Tuning a nanobody against a Roadblock/LAMTOR2 domain

The starting design is a nanobody modelled across a helix and a strand of its target, a Roadblock/LAMTOR2 domain-containing protein from Thermaceae. Structures and outcomes here are all computed, with the effect of each substitution inferred from a predicted complex and never measured.

Target: MREFEAVLSNLVVEVGGLYAAALGGVDGLMIEGFSRAQAVDLESAVAEHAGLLRATRERYAATMSTPAIQEWLAVGDPIVGYVRPVSDEYFLLCVASPEVNLGQLRLKATQAADVLKGVLS

Starting nanobody: QVQLQESGGGLVQPGGSLRLSCAASGSTSNILFMGWYRQVPGKERELVATINTYGDLNFADSARGRFTISRGNAKNTVYLQMNNLKPEDTAVYYCWSLSGYRYPTDTWGQGTQVTVSS

Folding the sequences together gives this model.
């Protein structure tokens, strides 16, 4: 869908150090993706992060009585992973350089997620 | 393949203006973005301005308000109008395009020197 492509591609181009962005379902299927890095297997990353999001929600509900995850960030080397739920069924995955401006990434990803939520509704 | 040809760089005094042009040729039907990056020696290339196939614009903070980007009638040419130039705008300016679906490919021009010096 061109609306998804436009949002994801604008995000990747706008945020310096962002390698890729994808809209995925919590079932693990990628709806749309945009990647400037050949090394990133975006469909596999979506599937794995969907599994992580489901497991994290379950553990927080069981141990901390908080069922809602608003964002998830894994800062590693050489990859930063960022997940933001778009709805109960969908999430935005961002894959970035460790040199990415995290504040900019979070701000722009939040804005992108809001637009994606509107397109999905 | 896409080929990019820049023109319009040069030496200008502070406060002056330059207009950069970039023409794309070759396999241009799937270009998603065109635009301009710049590079100061010893630093990474940085975004200056981009325009996507839907007409969305993006500017670096340093360029916003002083630079404009536009597309020619055939949509395979982009222009960067740079006004109120400052010494810190001195750099090699590269035309850039991004084409393809899902796993797009960057193409870069050879670069054109812009020097802002009194």
């Amino acid at each position: 869908m061109r609306e998804f492509e436009a949002v994801l591609s604008n995000l990747v181009v706008e945020v310096g150090g962002l390698y890729a962005a994808a809209l995925g379902g919590v079932d693990g299927l990628m709806i749309e993706g945009f990647s400037r890095a050949q090394a990133v297997d975006l469909e596999s990353a979506v599937a794995e992060h969907a599994g992580l999001l489901r497991a994290t929600r379950e553990r927080y509900a069981a141990t901390m009585s908080t069922p809602a995850i608003q964002e998830w960030l894994a800062v590693g080397d050489p990859i930063v992973g960022y997940v933001r739920p778009v709805s109960d069924e969908y999430f935005l995955l961002c894959v970035a350089s460790p040199e990415v401006n995290l504040g900019q990434l979070r701000l722009k990803a939040t804005q992108a997620a809001d637009v994606l939520k509107g397109v999905l509704s | 393949q896409v080929q990019l040809q820049e023109s319009g760089g040069g030496l200008v005094q502070p406060g002056g203006s330059l207009r950069l042009s970039c023409a794309a040729s070759g396999s241009t039907s799937n270009i998603l973005f065109m635009g301009w990056y710049r590079q100061v020696p010893g630093k990474e290339r940085e975004l200056v301005a981009t325009i996507n196939t839907y007409g969305d614009l993006n500017f670096a903070d340093s360029a916003r308000g002083r630079f404009t980007i536009s597309r020619g009638n055939a949509k395979n040419t982009v222009y960067l109008q740079m006004n109120n130039l400052k010494p810190e705008d001195t750099a090699v300016y590269y035309c850039w395009s991004l084409s393809g679906y899902r796993y797009p490919t960057d193409t870069w021009g050879q670069g054109t020197q812009v020097t802002v010096s009194s």

Numbering runs sequentially along each chain, with no antibody scheme. The binder's CDR1 and CDR2 meet the target's first helix, from R2 to E14. CDR3 touches that helix too, and follows the target strand I31 to S35 toward the loop and helix beyond. Each variant is compared with the baseline, the best design so far, and substitutions always refer to the binder.

Y54F, in CDR2, leaves predicted affinity about level. The tyrosine rests against target R2 and A6 and hydrogen-bonds to E5. Phenylalanine lacks the hydroxyl but lies against the same residues, so that bond seems dispensable. The baseline keeps Y54.

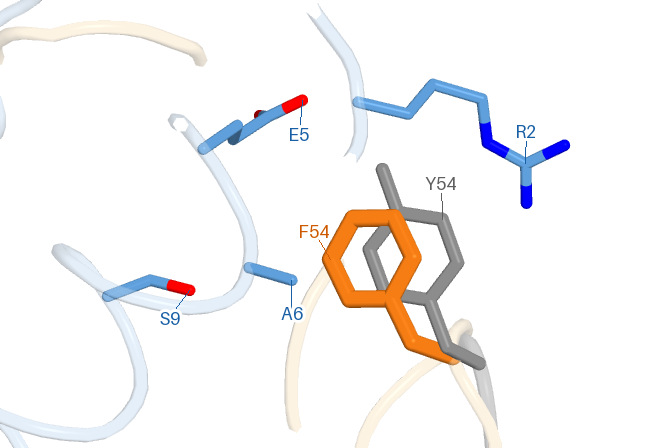
Y54F beside target R2, E5, A6 and S9, with the old side chain gray, the new one orange and target residues blue. Only one of the repeated predictions is pictured each time, with dashes for its possible hydrogen bonds; the text counts only contacts that most of the models share.

W96L, in CDR3, brings a large predicted loss. The tryptophan covers target V13 on the helix, while the variant cannot be placed with confidence. Leucine is also hydrophobic, but probably too small to replace the broad indole ring.

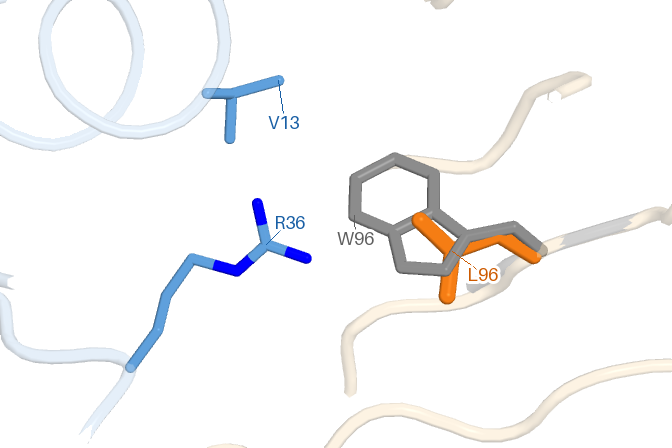
W96L laid onto the baseline pose, near target V13 and R36.

With L98Y, also in CDR3, the modelled interaction gets much weaker. The leucine sits against target F34 on the strand, and tyrosine yields no reliable complex. A long, rigid ring with a polar tip may not fit this nonpolar spot.

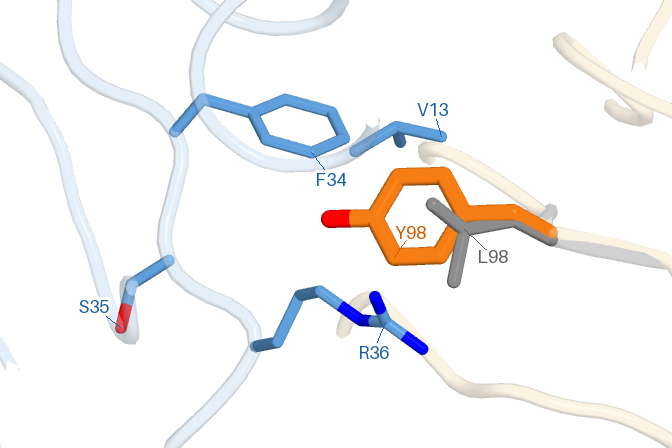
L98Y laid onto the baseline pose, near target V13, F34, S35 and R36.

F33Q, in CDR1, scores far below the baseline. The phenylalanine lies over target S9, N10 and V13, spanning a turn of helix. Glutamine gives up that flat, nonpolar surface, which may be why no dependable pose emerges.

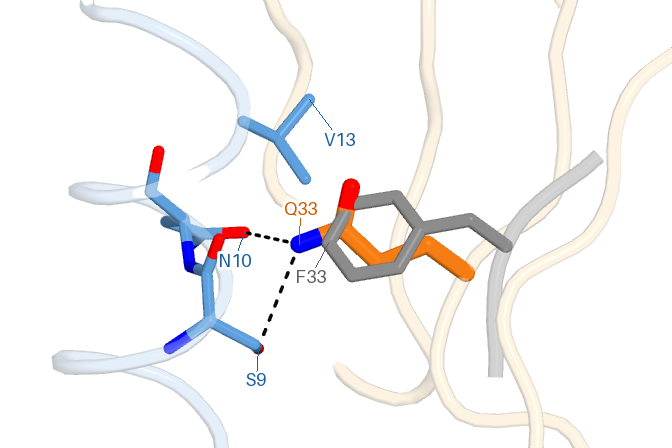
F33Q beside target S9, N10 and V13.

F33Y comes out far behind in the prediction. Although the ring remains, the arrangement over target S9, N10 and V13 becomes uncertain. The added hydroxyl may lack room, or be buried without a partner.

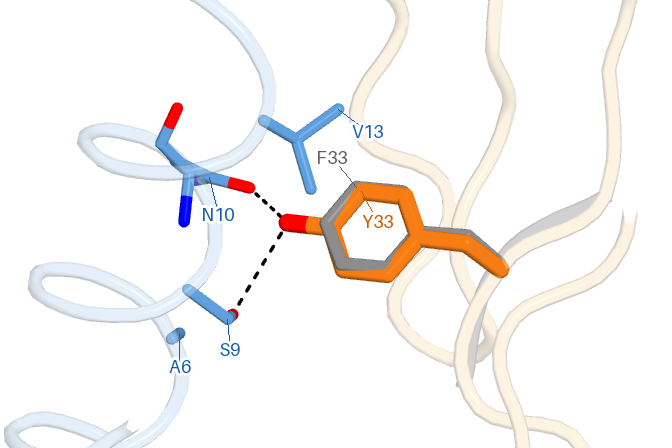
F33Y beside target A6, S9, N10 and V13.

For R102F, in CDR3, predicted affinity decreases sharply. The arginine forms salt bridges with target E32 and E43, leans on M30 and pairs its backbone with S35. A stiff, uncharged ring seems poorly suited to this acidic site, and the variant has no trustworthy placement.

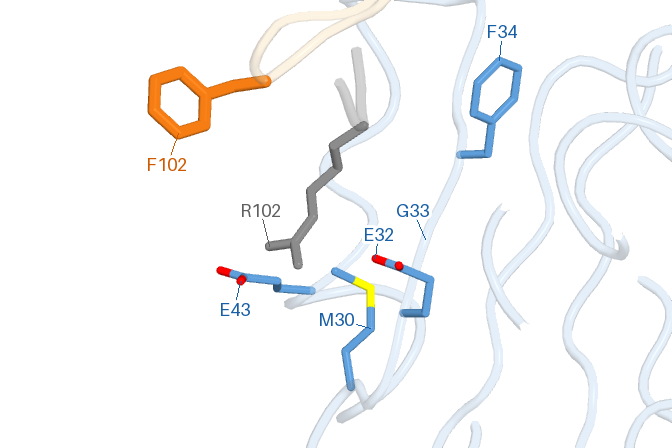
R102F laid onto the baseline pose, near target M30, E32, G33, F34 and E43.

F33R produces a large predicted loss. It puts a long, charged chain where phenylalanine meets the uncharged target residues S9, N10 and V13. Burying that charge is probably costly, and the binder's position is left unresolved.

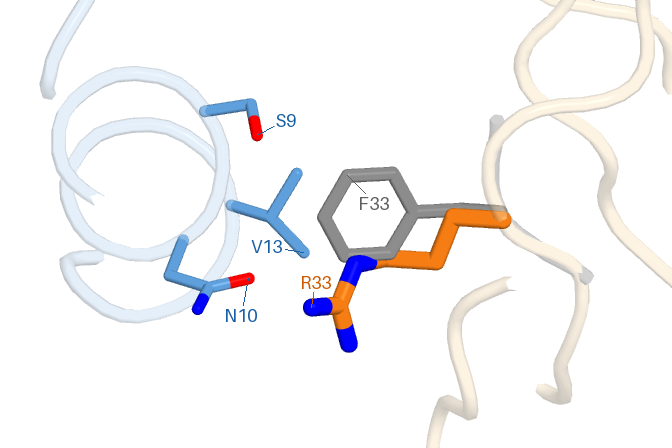
F33R laid onto the baseline pose, near target S9, N10 and V13.

F33T scores far below the baseline, with no convincing complex. Threonine is short and partly polar, and presumably cannot cover the stretch from target S9 to V13 as the ring does.

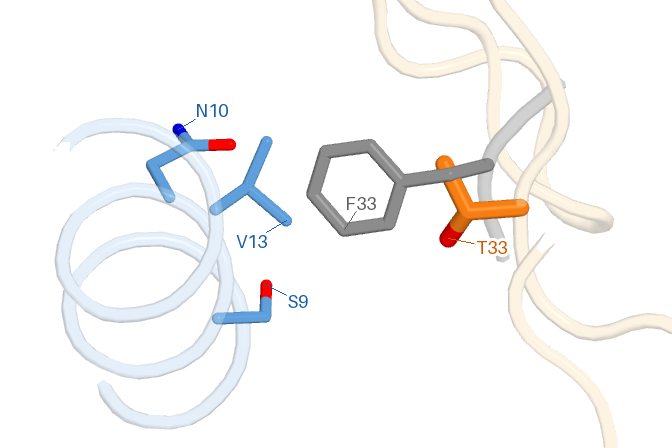
F33T beside target S9, N10 and V13.

Y54Q makes essentially no difference to the prediction. Glutamine only grazes target A6, giving up the tyrosine's contacts with R2 and E5. Together with Y54F, this suggests that neither ring nor hydroxyl matters much here. The baseline is still the starting design.

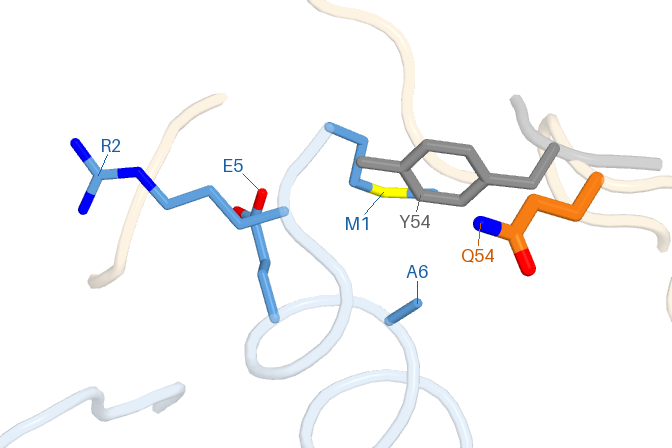
Y54Q beside target M1, R2, E5 and A6.

S99T, in CDR3, gives a predicted gain and becomes the baseline. Neither serine nor threonine touches the target consistently, so contacts do not explain the result. The branched side chain might help shape the loop.

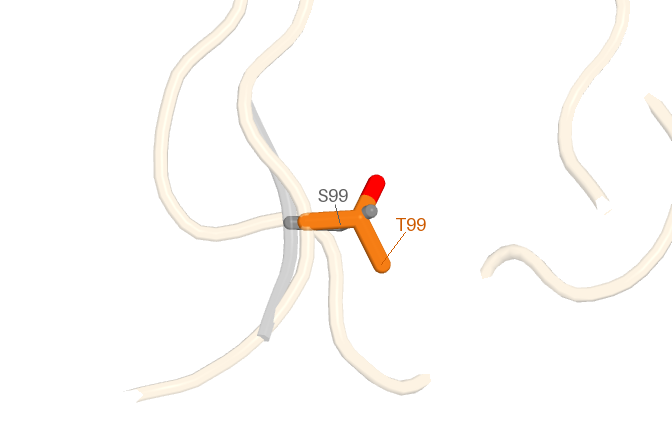
S99T, with no target residue close enough to be drawn.

With P104A, in CDR3, predicted affinity increases greatly, and the substitution is carried forward. Alanine keeps the proline's contact with target F34, adds a backbone-to-backbone hydrogen bond with S35, and bonds through its backbone to Q38. Proline has no amide hydrogen to donate and restricts the chain's shape. Replacing it likely lets CDR3 pair more fully with the target strand.

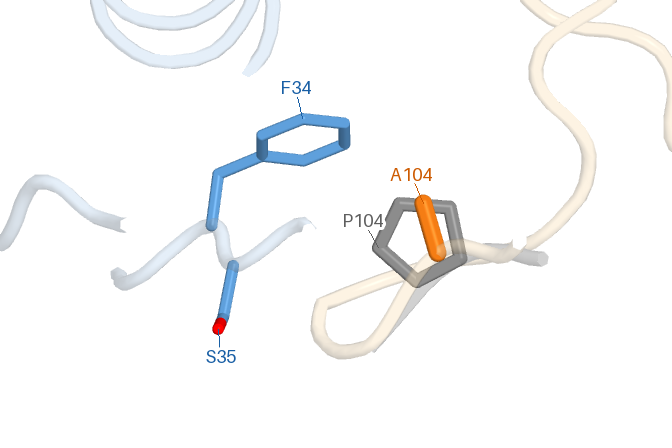
P104A beside target F34 and S35.

The combination of N58Y in CDR2 with L98I, T105V and D106E in CDR3 comes out ahead in the prediction and becomes the baseline. Y58 lies against target E14, as the asparagine did. I98 stays on target F34, a compact aliphatic replacement unlike the earlier tyrosine. V105 loses the threonine's faint contact with target Q38, and E106 preserves the salt bridge to target R36.

Nearby, binder R102 gains contact with target G33 and a hydrogen bond to the I31 backbone. Binder Y103 adds a bond to the backbone of target V40, while binder Y101 leaves target E5. CDR3 appears more closely seated, but this variant alone cannot credit any one substitution.

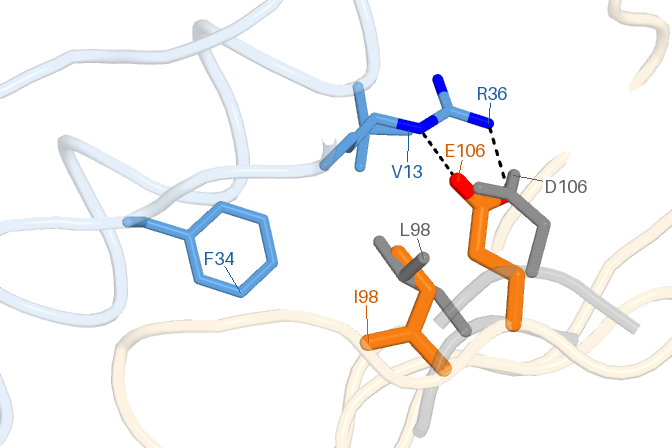
L98I and D106E beside target V13, F34 and R36.

Y58N, a reversal of one of those substitutions, weakens the modelled interaction, so Y58 stays. Either side chain touches target E14, but the ring offers more surface. Contacts also shift in CDR3: Y101 trades a hydrogen bond to target E32 for contact with E5, R102 leaves target G33, and A104 leaves target R36. The tyrosine thus contributes in this background, perhaps by influencing how the whole binder sits.

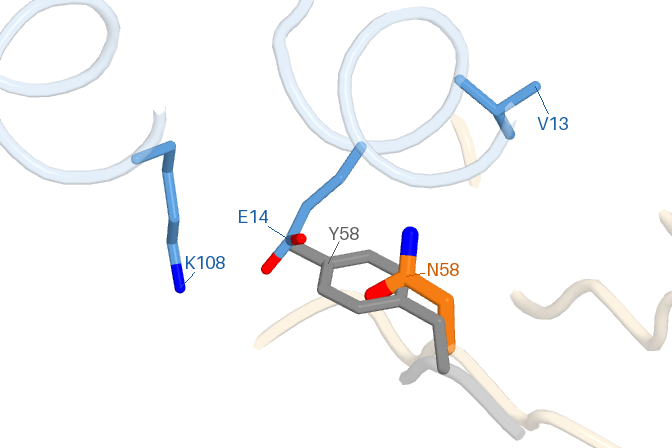
Y58N beside target V13, E14 and K108.

F33L scores below the baseline. Leucine still reaches target V13 but loses S9 and N10, and binder D56 no longer hydrogen-bonds to target N10. Nonpolar character seems to preserve part of the contact, while of the residues tried, only phenylalanine appears to match this patch in both shape and chemistry.

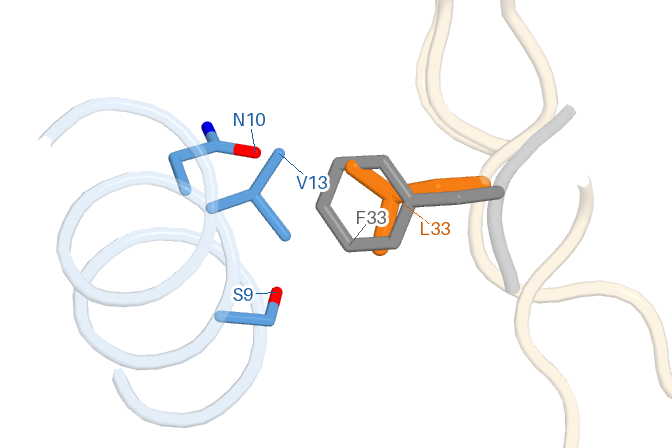
F33L beside target S9, N10 and V13.

Together, F33T, Y54F, Y101S and Y103G cause a large predicted loss, and the pose becomes unreliable. Besides altering the helix contacts, they remove the ring of binder Y101, which lies on and hydrogen-bonds to target E32. They also remove that of binder Y103, which rests on target S35, Q38 and L42 and bonds to the V40 and L42 backbone. F33T was very damaging alone in the starting design, so the cost of losing these CDR3 tyrosines remains unknown.

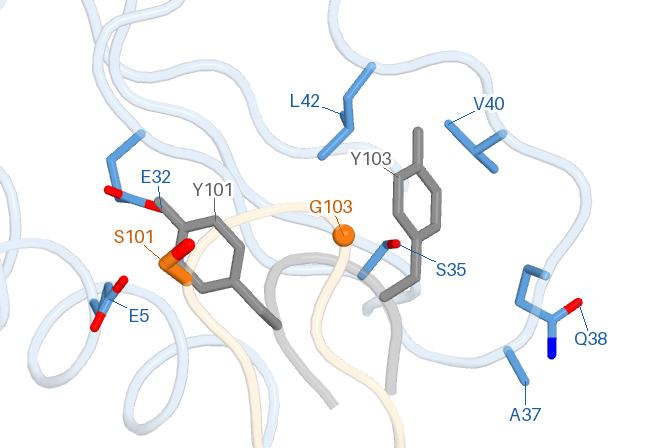
Y103G and Y101S beside target E5, E32, S35, A37, Q38, V40 and L42.

R102L decreases predicted affinity. Leucine keeps the contacts with target M30 and G33 and the backbone pairing with S35, but loses the salt bridges to E32 and E43 and the bond to I31. Binder L32, Y103 and A104 also shed contacts, while binder Y101 regains target E5. As with R102F, the missing positive charge is a likely cause. The milder loss could reflect leucine's shape or the different baseline.

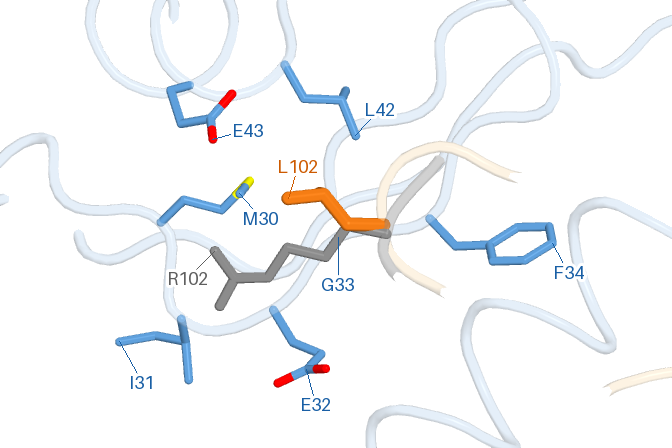
R102L beside target M30, I31, E32, G33, F34, L42 and E43.

N52P, in CDR2, falls behind in the prediction. The asparagine hydrogen-bonds to target N10, which proline merely brushes. The bonds from binder D56 to target N10 and from binder Y54 to target E5 vanish too, suggesting that proline disturbs the loop as well as removing a polar partner.

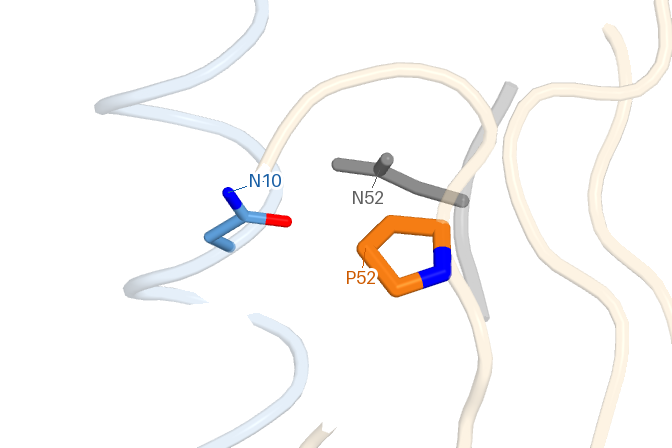
N52P beside target N10.

The best design overall carries N58Y, L98I, S99T, P104A, T105V and D106E. It scores far above the start, and its interface is predicted with confidence.

Final nanobody: QVQLQESGGGLVQPGGSLRLSCAASGSTSNILFMGWYRQVPGKERELVATINTYGDLYFADSARGRFTISRGNAKNTVYLQMNNLKPEDTAVYYCWSITGYRYAVETWGQGTQVTVSS

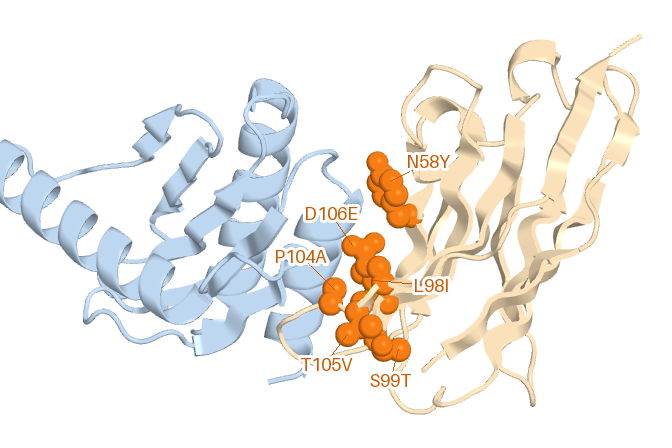
The final complex, with the target pale blue, the binder pale orange and side chains that differ from the start as orange spheres.

On the target helix, the predictions favor phenylalanine at binder position 33 and tryptophan at 96 around target V13, asparagine at 52 facing target N10, and tyrosine at 58 against target E14. Binder position 54 tolerates both replacements tried.

Along the target strand, they favor a compact aliphatic residue at binder position 98 against target F34, arginine at 102 for target E32 and E43, and alanine at 104, with its backbone free to pair with target S35. Threonine is preferred to serine at binder position 99, for unclear reasons. The binder's Y101, Y103 and acidic residue at 106 make plausible contacts, though their individual worth is untested. The predictions argue against polar, charged or smaller replacements for binder F33, shrinking W96, tyrosine at 98, an uncharged residue at 102, and proline at 52 or 104.